Substitutions in a minibinder against peroxiredoxin

The target was peroxiredoxin, with this sequence: MHFVSPRQLLASNTMTDRNLADLEAKGHDGGQRGWTELSAGQAVVFVFVKVGCPCNVEFEPFFRRVEQLYRGSVRFAAVIDGTVEEAFEYADEMKVPYPVLADPECTLIRRFGVENGGYVVLLTRDGTVNGFWPGCSADGLRDLGRRIARLVMIEERPLDISGMPGPLITGCPFAL

The minibinder started from this sequence: MKELLEKAKKGEVTFNDVSDFFDGFRGKPKEKYSKEELKELAEAFEKNVFKKLLKGKSEKYFKRLFNKIIKKVQ

Predicted structure:
């Protein structure tokens, strides 16, 4: 794991010009999933997962705390750089309660412009980037929760940050 | 394969080393490995990845991933 540099953060900001409201991918159940179904007219948080990275096991419980606080107010999905079978195995192991999209060629990962597992991207209901977090940290997950609350016009909910990393820790790089 | 084994000897296997190992076998590998090489690799994974890095967490999941690689290169 490594720290994200200021230049990596600046390069990530260029992805705010992207609109992803035409995305499609197979979910971990094998069914084709598109933006309309994934979003159901709401904003969507995407979490990026690298097959075989132990860091995903470390980060998942922390992200789940945010998901539990805001499920119903926004939608959630994961993107994994694996096959449908690999997406299913991850979802089953981690008990992921939202779609895990298979992206074995990293086509969707490249469209998002994300570099590593542990990346989180918040899209507006119209499919434009509202915010991005290159990895996991207590401050990053707090900021994610604040942006969700602001975007959907609810009060920010208190986040249990116990055990979360202080410094930003990225997951393993995708093979792009 | 050699990089993971070298780091295992030093007790220095990281999350990125594991990810790089799996990346090296995506698609259809060109080479096959001997039963002796695969045994050495399996022992390194057990000690350094499943028991040490993961501390037993999600062991079945990661063993499944590993075994798929072993089948490809056997």
């Amino acid at each position: 794991m490594h720290f994200v540099s200021p230049r990596q953060l600046l390069a990530s900001n260029t992805m705010t010009d992207r609109n992803l409201a035409d995305l499609e991918a197979k979910g971990h159940d094998g069914g084709q999933r598109g933006w309309t179904e994934l979003s159901a007219g709401q904003a969507v948080v995407f979490v990026f997962v690298k097959v075989g990275c132990p860091c995903n096991v470390e980060f998942e419980p922390f992200f789940r705390r945010v998901e539990q606080l805001y499920r119903g107010s926004v939608r959630f999905a994961a993107v994994i750089d694996g096959t449908v079978e690999e997406a299913f195995e991850y979802a089953d192991e981690m008990k992921v309660p939202y779609p895990v999209l298979a992206d074995p060629e990293c086509t969707l990962i490249r469209r998002f412009g994300v570099e590593n597992g542990g990346y989180v991207v918040l899209l507006t209901r119209d499919g434009t980037v509202n915010g991005f977090w290159p990895g996991c940290s207590a401050d990053g997950l707090r900021d994610l929760g604040r942006r969700i609350a602001r975007l959907v016009m609810i009060e920010e909910r208190p986040l249990d940050i116990s055990g979360m990393p202080g410094p930003l820790i990225t997951g393993c790089p995708f093979a792009l | 394969m050699k990089e993971l084994l070298e780091k295992a000897k030093k007790g220095e296997v990281t999350f990125n080393d594991v990810s790089d190992f799996f990346d090296g076998f995506r698609g259809k590998p060109k080479e096959k490995y001997s039963k002796e090489e695969l045994k050495e690799l399996a022992e390194a994974f057990e000690k350094n990845v499943f028991k040490k890095l993961l501390k037993g967490k999600s062991e079945k999941y990661f063993k499944r991933l590993f075994n798929k690689i072993i089948k490809k290169v056997q």

All the structures described here, and all the effects on binding, were predicted by computation rather than measured in an experiment.

The first variant put glycine in place of the binder's Ser58 and leucine in place of its Phe62. The serine, in a loop, had hydrogen-bonded to the target's Glu93, while the phenylalanine, on helix 4, had rested against the target's Gly52, Cys53, Pro54 and Val57. Predicted affinity was higher, and this became the running best. The glycine only grazed the target's Val57 and Met94, the leucine kept the ring's partners except Cys53, and the binder's Arg64 gained a salt bridge to Glu93. Removing the serine may have freed that glutamate for the arginine, though neither substitution was tested alone.

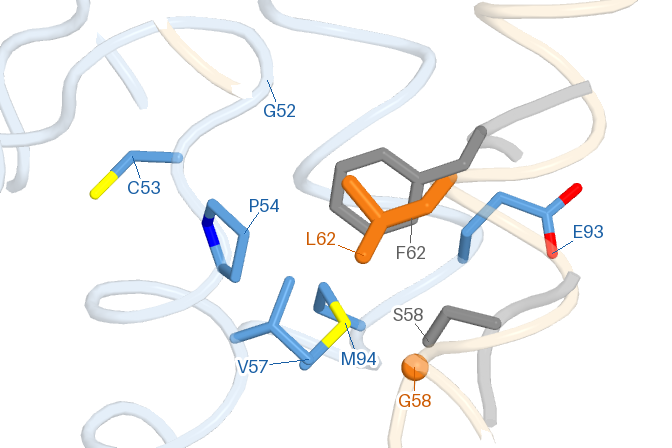
Leucine in place of Phe62 and glycine in place of Ser58 near the target's Pro54, Val57 and Glu93, with old side chains gray, new ones orange and target residues blue. These views use one predicted model apiece and draw its polar contacts as dashes; some don't hold up in repeat predictions, and the text doesn't count them.

Next the binder received tryptophan in place of Ser19, valine in place of Leu54 and asparagine in place of Lys68. On the target, the serine had touched Cys172, the leucine had lain against Pro54, Val57 and Glu58, and the lysine had formed salt bridges with Glu85 and Glu89. Predicted affinity was far lower, and the variant was dropped. No reliable binding arrangement emerged. Crowding by the tryptophan, a shorter reach from the valine and the missing positive charge were all possible causes.

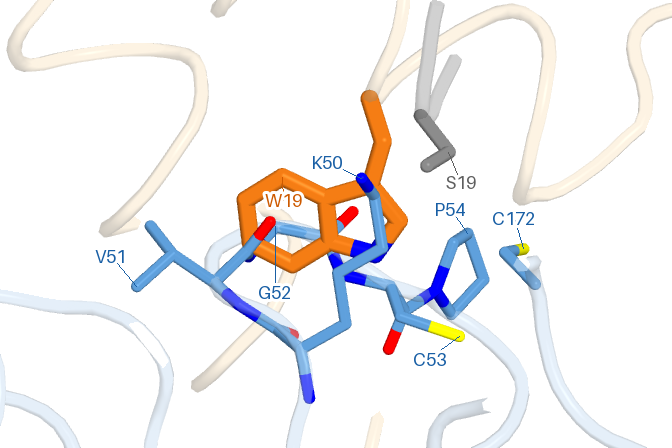
Tryptophan in place of Ser19, overlaid on the earlier design's pose, near the target's Lys50, Pro54 and Cys172.

Lysine in place of the binder's Leu54 changed only the helix 3 residue that met the target's Pro54, Val57 and Glu58. The variant had lower predicted affinity and was set aside. A backbone hydrogen bond to Glu58 appeared, but the leucine's packing was gone, which suggested that a charged side chain covered this largely nonpolar patch less well.

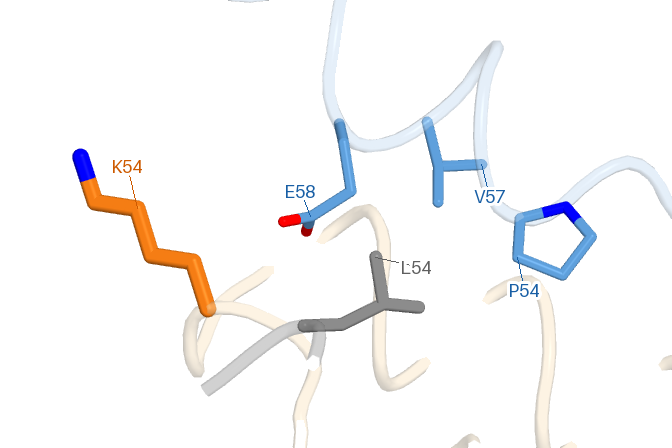
Lysine in place of Leu54, with the target's Pro54, Val57 and Glu58.

On the binder's helix 2, serine went in place of Phe15, which had leaned on the target's Pro54 and Cys55. This raised predicted affinity and gave a new running best. The serine still touched Pro54, and the binder's Tyr61 now settled against the target's Gly52. Perhaps the rigid ring had kept the binder from seating well, although some packing elsewhere was lost along with it.

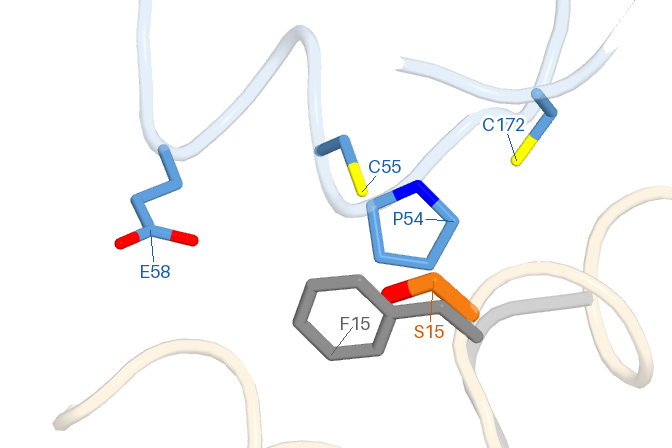
Serine in place of Phe15, beside the target's Pro54, Cys55 and Glu58.

The following variant had isoleucine in place of Arg64 and methionine in place of Leu65, both on the binder's helix 4. The arginine had lain along the target's Glu89 and formed salt bridges with Asp92 and Glu93; the leucine had just brushed the target's Val51, Gly52 and Glu89. Predicted affinity fell steeply, so neither was kept. Isoleucine touched only Glu93, methionine rested on Gly52, and the binder's Tyr61 lost both its packing and its hydrogen bond there. Taking a positive charge away from an acidic helix probably hurt, but the methionine may also have displaced the tyrosine.

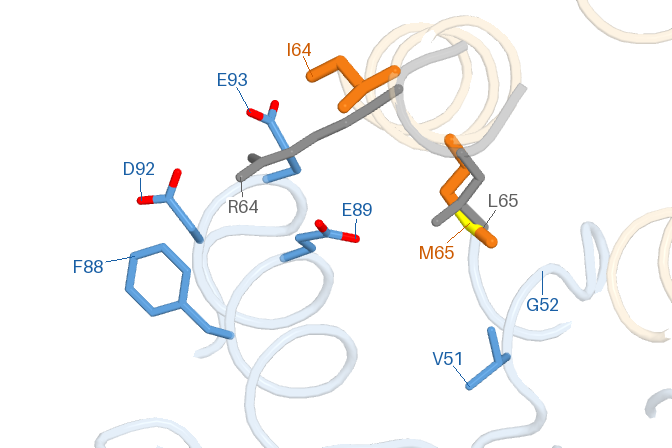
Isoleucine in place of Arg64 and methionine in place of Leu65, with the target's Gly52, Glu89, Asp92 and Glu93.

Then came valine in place of the binder's Arg26. Although close to the like charge of the target's Lys50, this helix 2 arginine had packed against the target's Val51 and Asp81, hydrogen-bonded to the Asp81 backbone and formed salt bridges with Asp81 and Glu86. Predicted affinity was much lower, and the arginine stayed. The variant could not be placed on the target with confidence, presumably because valine offers neither the reach, the charge nor the hydrogen-bond donors of arginine.

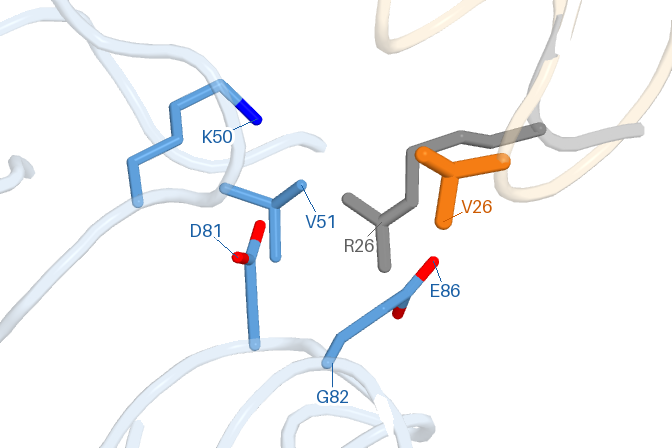
Valine in place of Arg26, with the target's Lys50, Val51, Asp81 and Glu86.

Tyrosine in place of that same Arg26 was paired with tryptophan in place of the binder's Phe22, whose ring had sat on the target's Gly52. The pair lowered predicted affinity sharply and was discarded. Again there was no dependable pose. Losing the arginine might have been enough, as with valine, so the result said little about tryptophan itself.

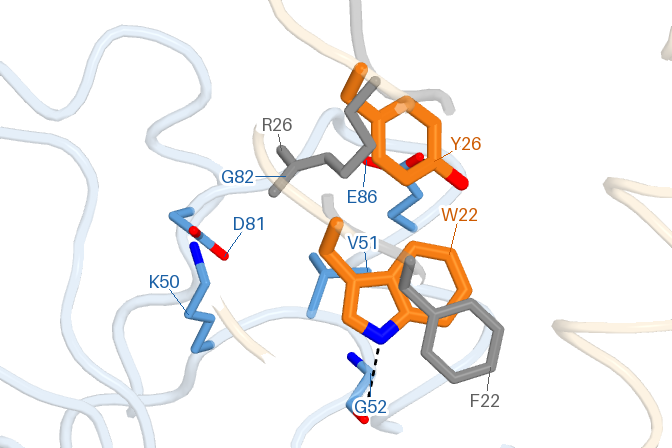
Tyrosine in place of Arg26 and tryptophan in place of Phe22, near the target's Gly52, Asp81 and Glu86.

Methionine in place of the binder's Phe25 altered a helix 2 residue with no lasting contact with the target. Predicted affinity rose, making this the running best. The methionine made no lasting contact either, and the neighboring Arg26 gave up its packing and salt bridge with the target's Asp81. The contacts did not explain the gain, which may have come from packing within the binder.

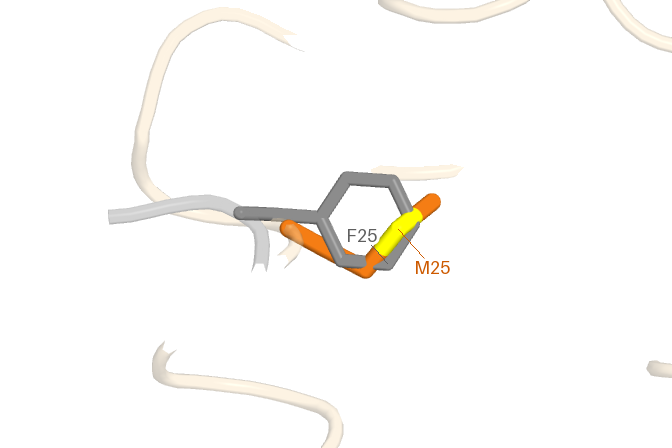
Methionine in place of Phe25, with no target residue near enough to draw.

Asparagine was then put in place of the binder's Phe22, the ring lying on the target's Gly52. Predicted affinity came out far lower, and the phenylalanine was retained. No trustworthy complex was obtained. Glycine leaves its backbone exposed for a flat ring to lie against, and a small polar amide was probably a poor cover for it.

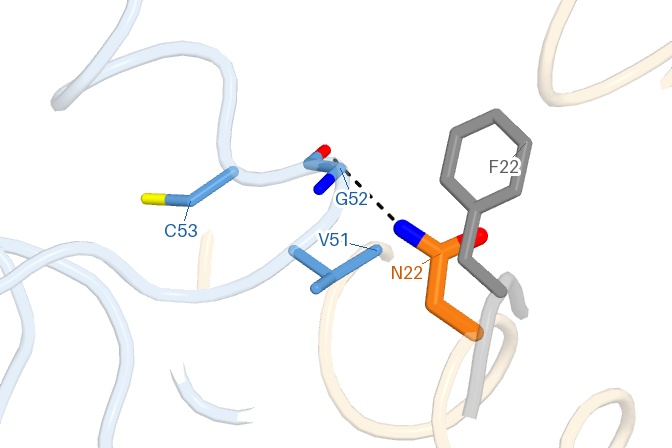
Asparagine in place of Phe22, with the target's Val51, Gly52 and Cys53.

Threonine in place of the binder's Ser34 changed a loop residue that had no regular partner on the target. Predicted affinity was about the same, and the running best stood. The threonine also stayed clear of the target, and the contacts gained and lost elsewhere apparently balanced out.

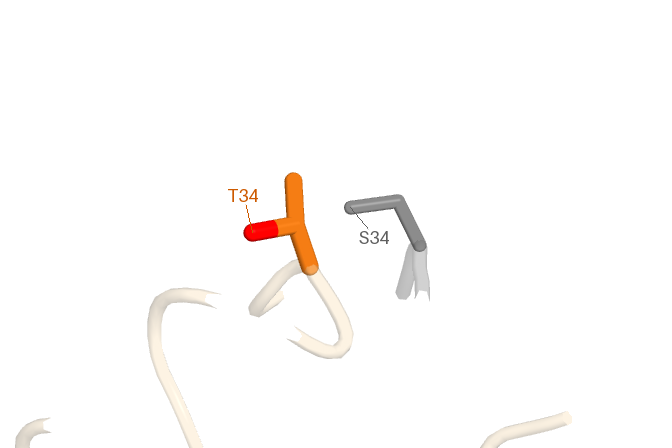
Threonine in place of Ser34, with no target residue close enough to show.

Another variant gave the binder lysine in place of Pro29, glutamate in place of Lys32 and phenylalanine in place of Leu62. The first two were loop positions without steady target contacts, whereas the leucine touched the target's Gly52, Pro54 and Val57. Predicted affinity hardly moved, and the variant was not adopted. The new loop residues found no partners, and the ring met the same residues as the leucine, suggesting that either side chain could fill this spot.

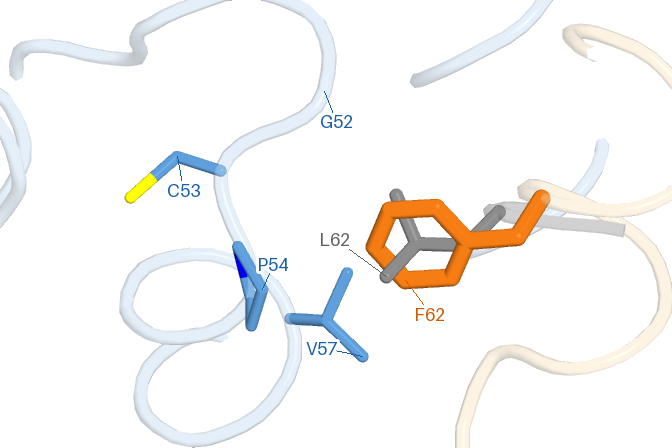
Phenylalanine in place of Leu62, against the target's Gly52, Pro54 and Val57.

Tryptophan in place of the binder's Phe50 enlarged a helix 3 residue that had not engaged the target. The result was lower predicted affinity, and the substitution was left behind. Tryptophan did not engage it either, but the binder's Tyr61 lost its hydrogen bond to the target's Gly52 and its contact with Met94. The larger ring may have nudged the binder's helices out of position.

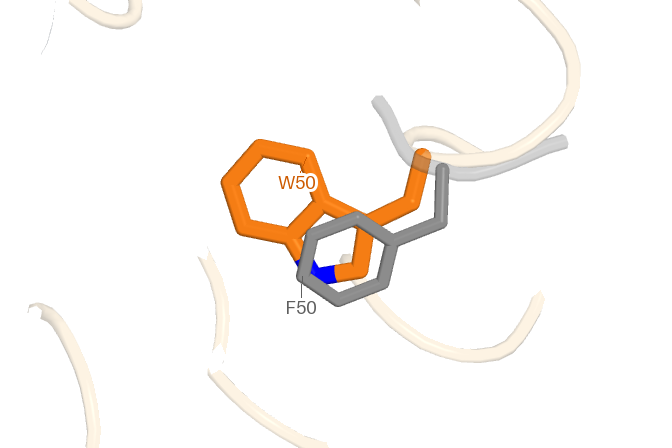
Tryptophan in place of Phe50, with no target residue within drawing range.

Lysine in place of the binder's Ala42, a helix 3 residue with no steady target contact, was combined with phenylalanine in place of its Leu62, which lay on the target's Gly52, Pro54 and Val57. Predicted affinity went down, so the running best was unchanged. The ring kept those partners and added Cys53, while the lysine found none. These contacts offered no clear reason, though the lysine might have disturbed the binder's own fold.

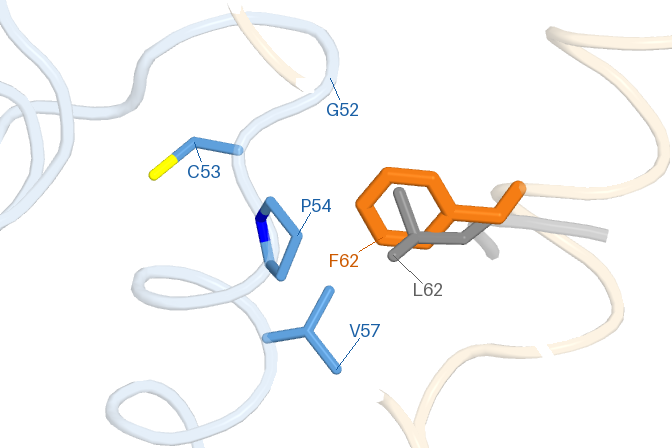
Phenylalanine in place of Leu62, with the target's Gly52, Cys53, Pro54 and Val57.

Phenylalanine in place of the binder's Leu62, over the same target patch, was also tried with valine in place of Gly24 and proline in place of Lys51. Those binder positions, on helices 2 and 3, had no persistent target contacts. This variant had higher predicted affinity and took over as the running best. The ring matched the leucine's contacts, and valine and proline made none. The binder's Lys28 gained a hydrogen bond to the backbone of the target's Pro104, while the binder's Leu54 lost its packing. Since the ring had now accompanied a tie, a loss and a gain, a change in the binder's shape was a plausible explanation, but no substitution could be singled out.

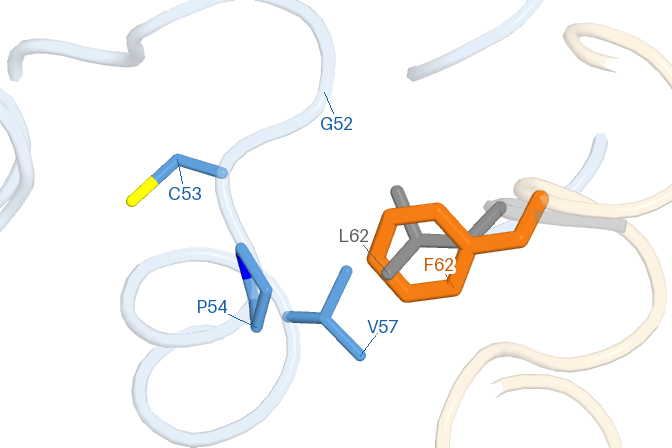
Phenylalanine in place of Leu62, beside the target's Gly52, Pro54 and Val57.

Leucine in place of the binder's Phe22 again changed the residue covering the target's Gly52. Predicted affinity was lower, and the ring stayed. Leucine still touched Gly52, and its loss was milder than asparagine's had been. Nonpolar character therefore seemed to supply part of what was needed, and a broad, flat face the rest.

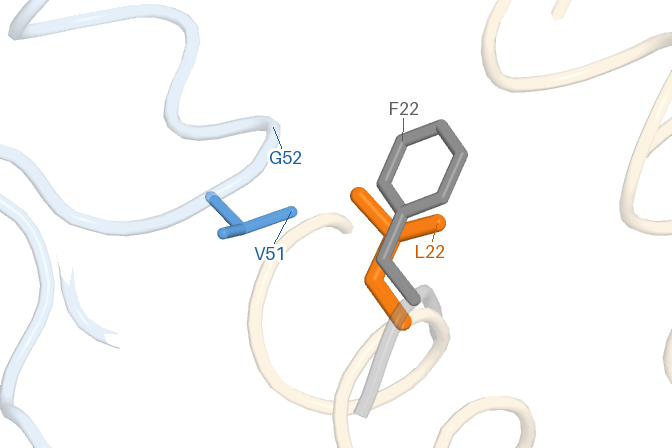
Leucine in place of Phe22, next to the target's Val51 and Gly52.

The binder next took methionine in place of Val18, histidine in place of Lys57 and histidine in place of Arg64. On the target, the valine had touched Pro54, the lysine had lain against Glu58, and the arginine had packed on Glu89 and Glu93 and formed salt bridges with Asp92 and Glu93. A large drop in predicted affinity ruled the set out. Methionine still met Pro54, His57 shifted to the target's Val57 and Pro61, and His64 hydrogen-bonded to Glu89 but formed no salt bridges. Histidine is shorter than arginine and mostly uncharged, a likely handicap here, though the other substitutions may have contributed.

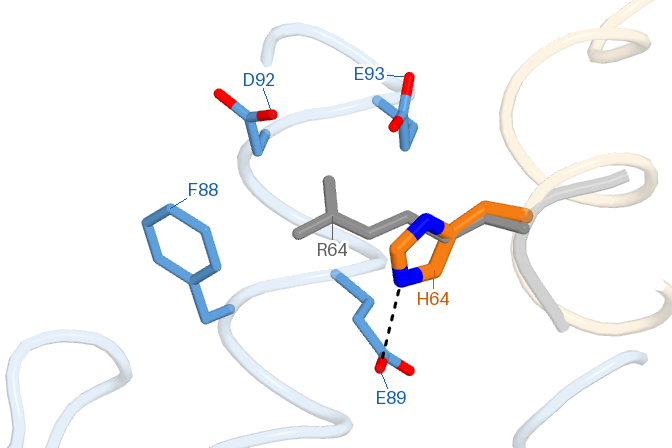
Histidine in place of Arg64, facing the target's Glu89, Asp92 and Glu93.

Threonine in place of the binder's Gly58 added a side chain where the loop had only skimmed the target's Val57 and Met94. With it, predicted affinity was lower, so glycine remained. The threonine packed against Val57, but its branched side chain may have restricted the loop. That fitted the earlier gain when serine was removed here, although that variant had also changed position 62.

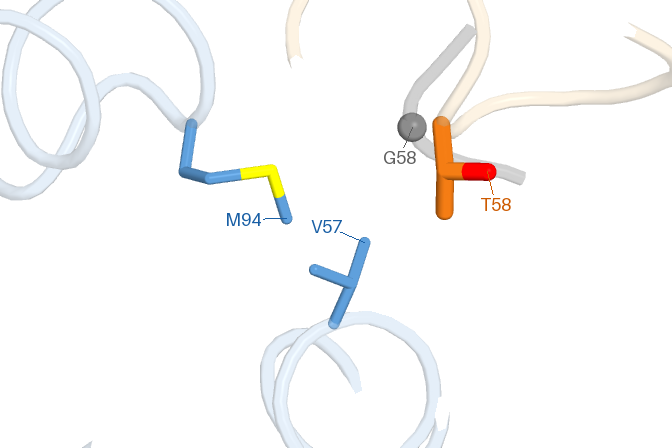
Threonine in place of Gly58, near the target's Val57 and Met94.

Lysine in place of the binder's Ser15 lengthened a side chain that touched the target's Pro54. Predicted affinity was essentially unchanged, and serine was kept. The lysine reached Pro54 and Cys55 and formed a salt bridge with Glu58. The cost of immobilizing and desolvating it may have cancelled that benefit, while its flexibility perhaps let it fit where phenylalanine had been awkward.

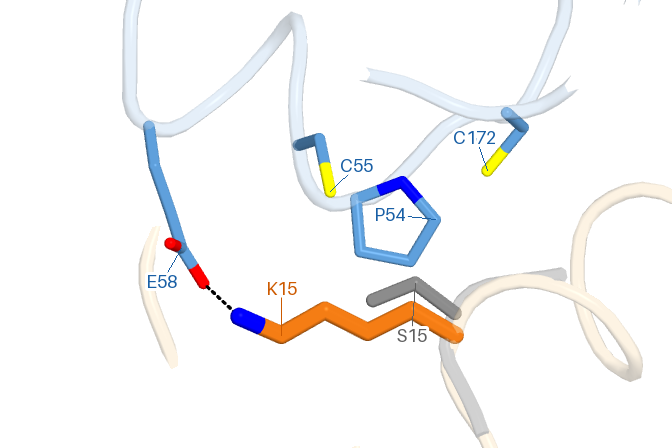
Lysine in place of Ser15, with the target's Pro54, Cys55 and Glu58.

The best design overall was thus the variant that introduced Val24 and Pro51. It also carried Ser15, Met25 and Gly58, and had returned to the original Phe62. Its interface was modelled with confidence, and its predicted affinity was far higher than at the start.

Its sequence was: MKELLEKAKKGEVTSNDVSDFFDVMRGKPKEKYSKEELKELAEAFEKNVFPKLLKGKGEKYFKRLFNKIIKKVQ

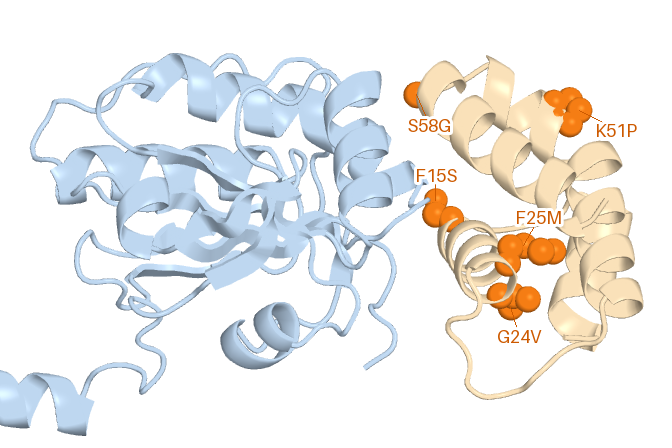
The final complex, with the target pale blue, the binder pale orange and the side chains that differ from the start shown as orange spheres.

Taken together, the predictions favored a nonpolar cover over the target's Gly52, Pro54 and Val57. In the binder, that meant phenylalanine at 22 rather than leucine or asparagine, and phenylalanine or leucine at 62, with Val18 on Pro54 and Tyr61 hydrogen-bonded to the Gly52 backbone. Around that center they favored long, positive side chains facing the target's acidic residues: Arg26 toward Glu86 and the Asp81 backbone, Arg64 toward Asp92 and Glu93, and Lys68 toward Glu85 and Glu89. Every variant lacking one of these had far lower predicted affinity, although only Arg26 was replaced on its own.

The predictions also favored serine or lysine over an aromatic ring at binder position 15, and glycine at 58, while arguing against lysine at 54 and tryptophan at 50. Residues away from the target mattered too, as Met25 showed, and an extra contact or salt bridge did not by itself bring higher predicted affinity.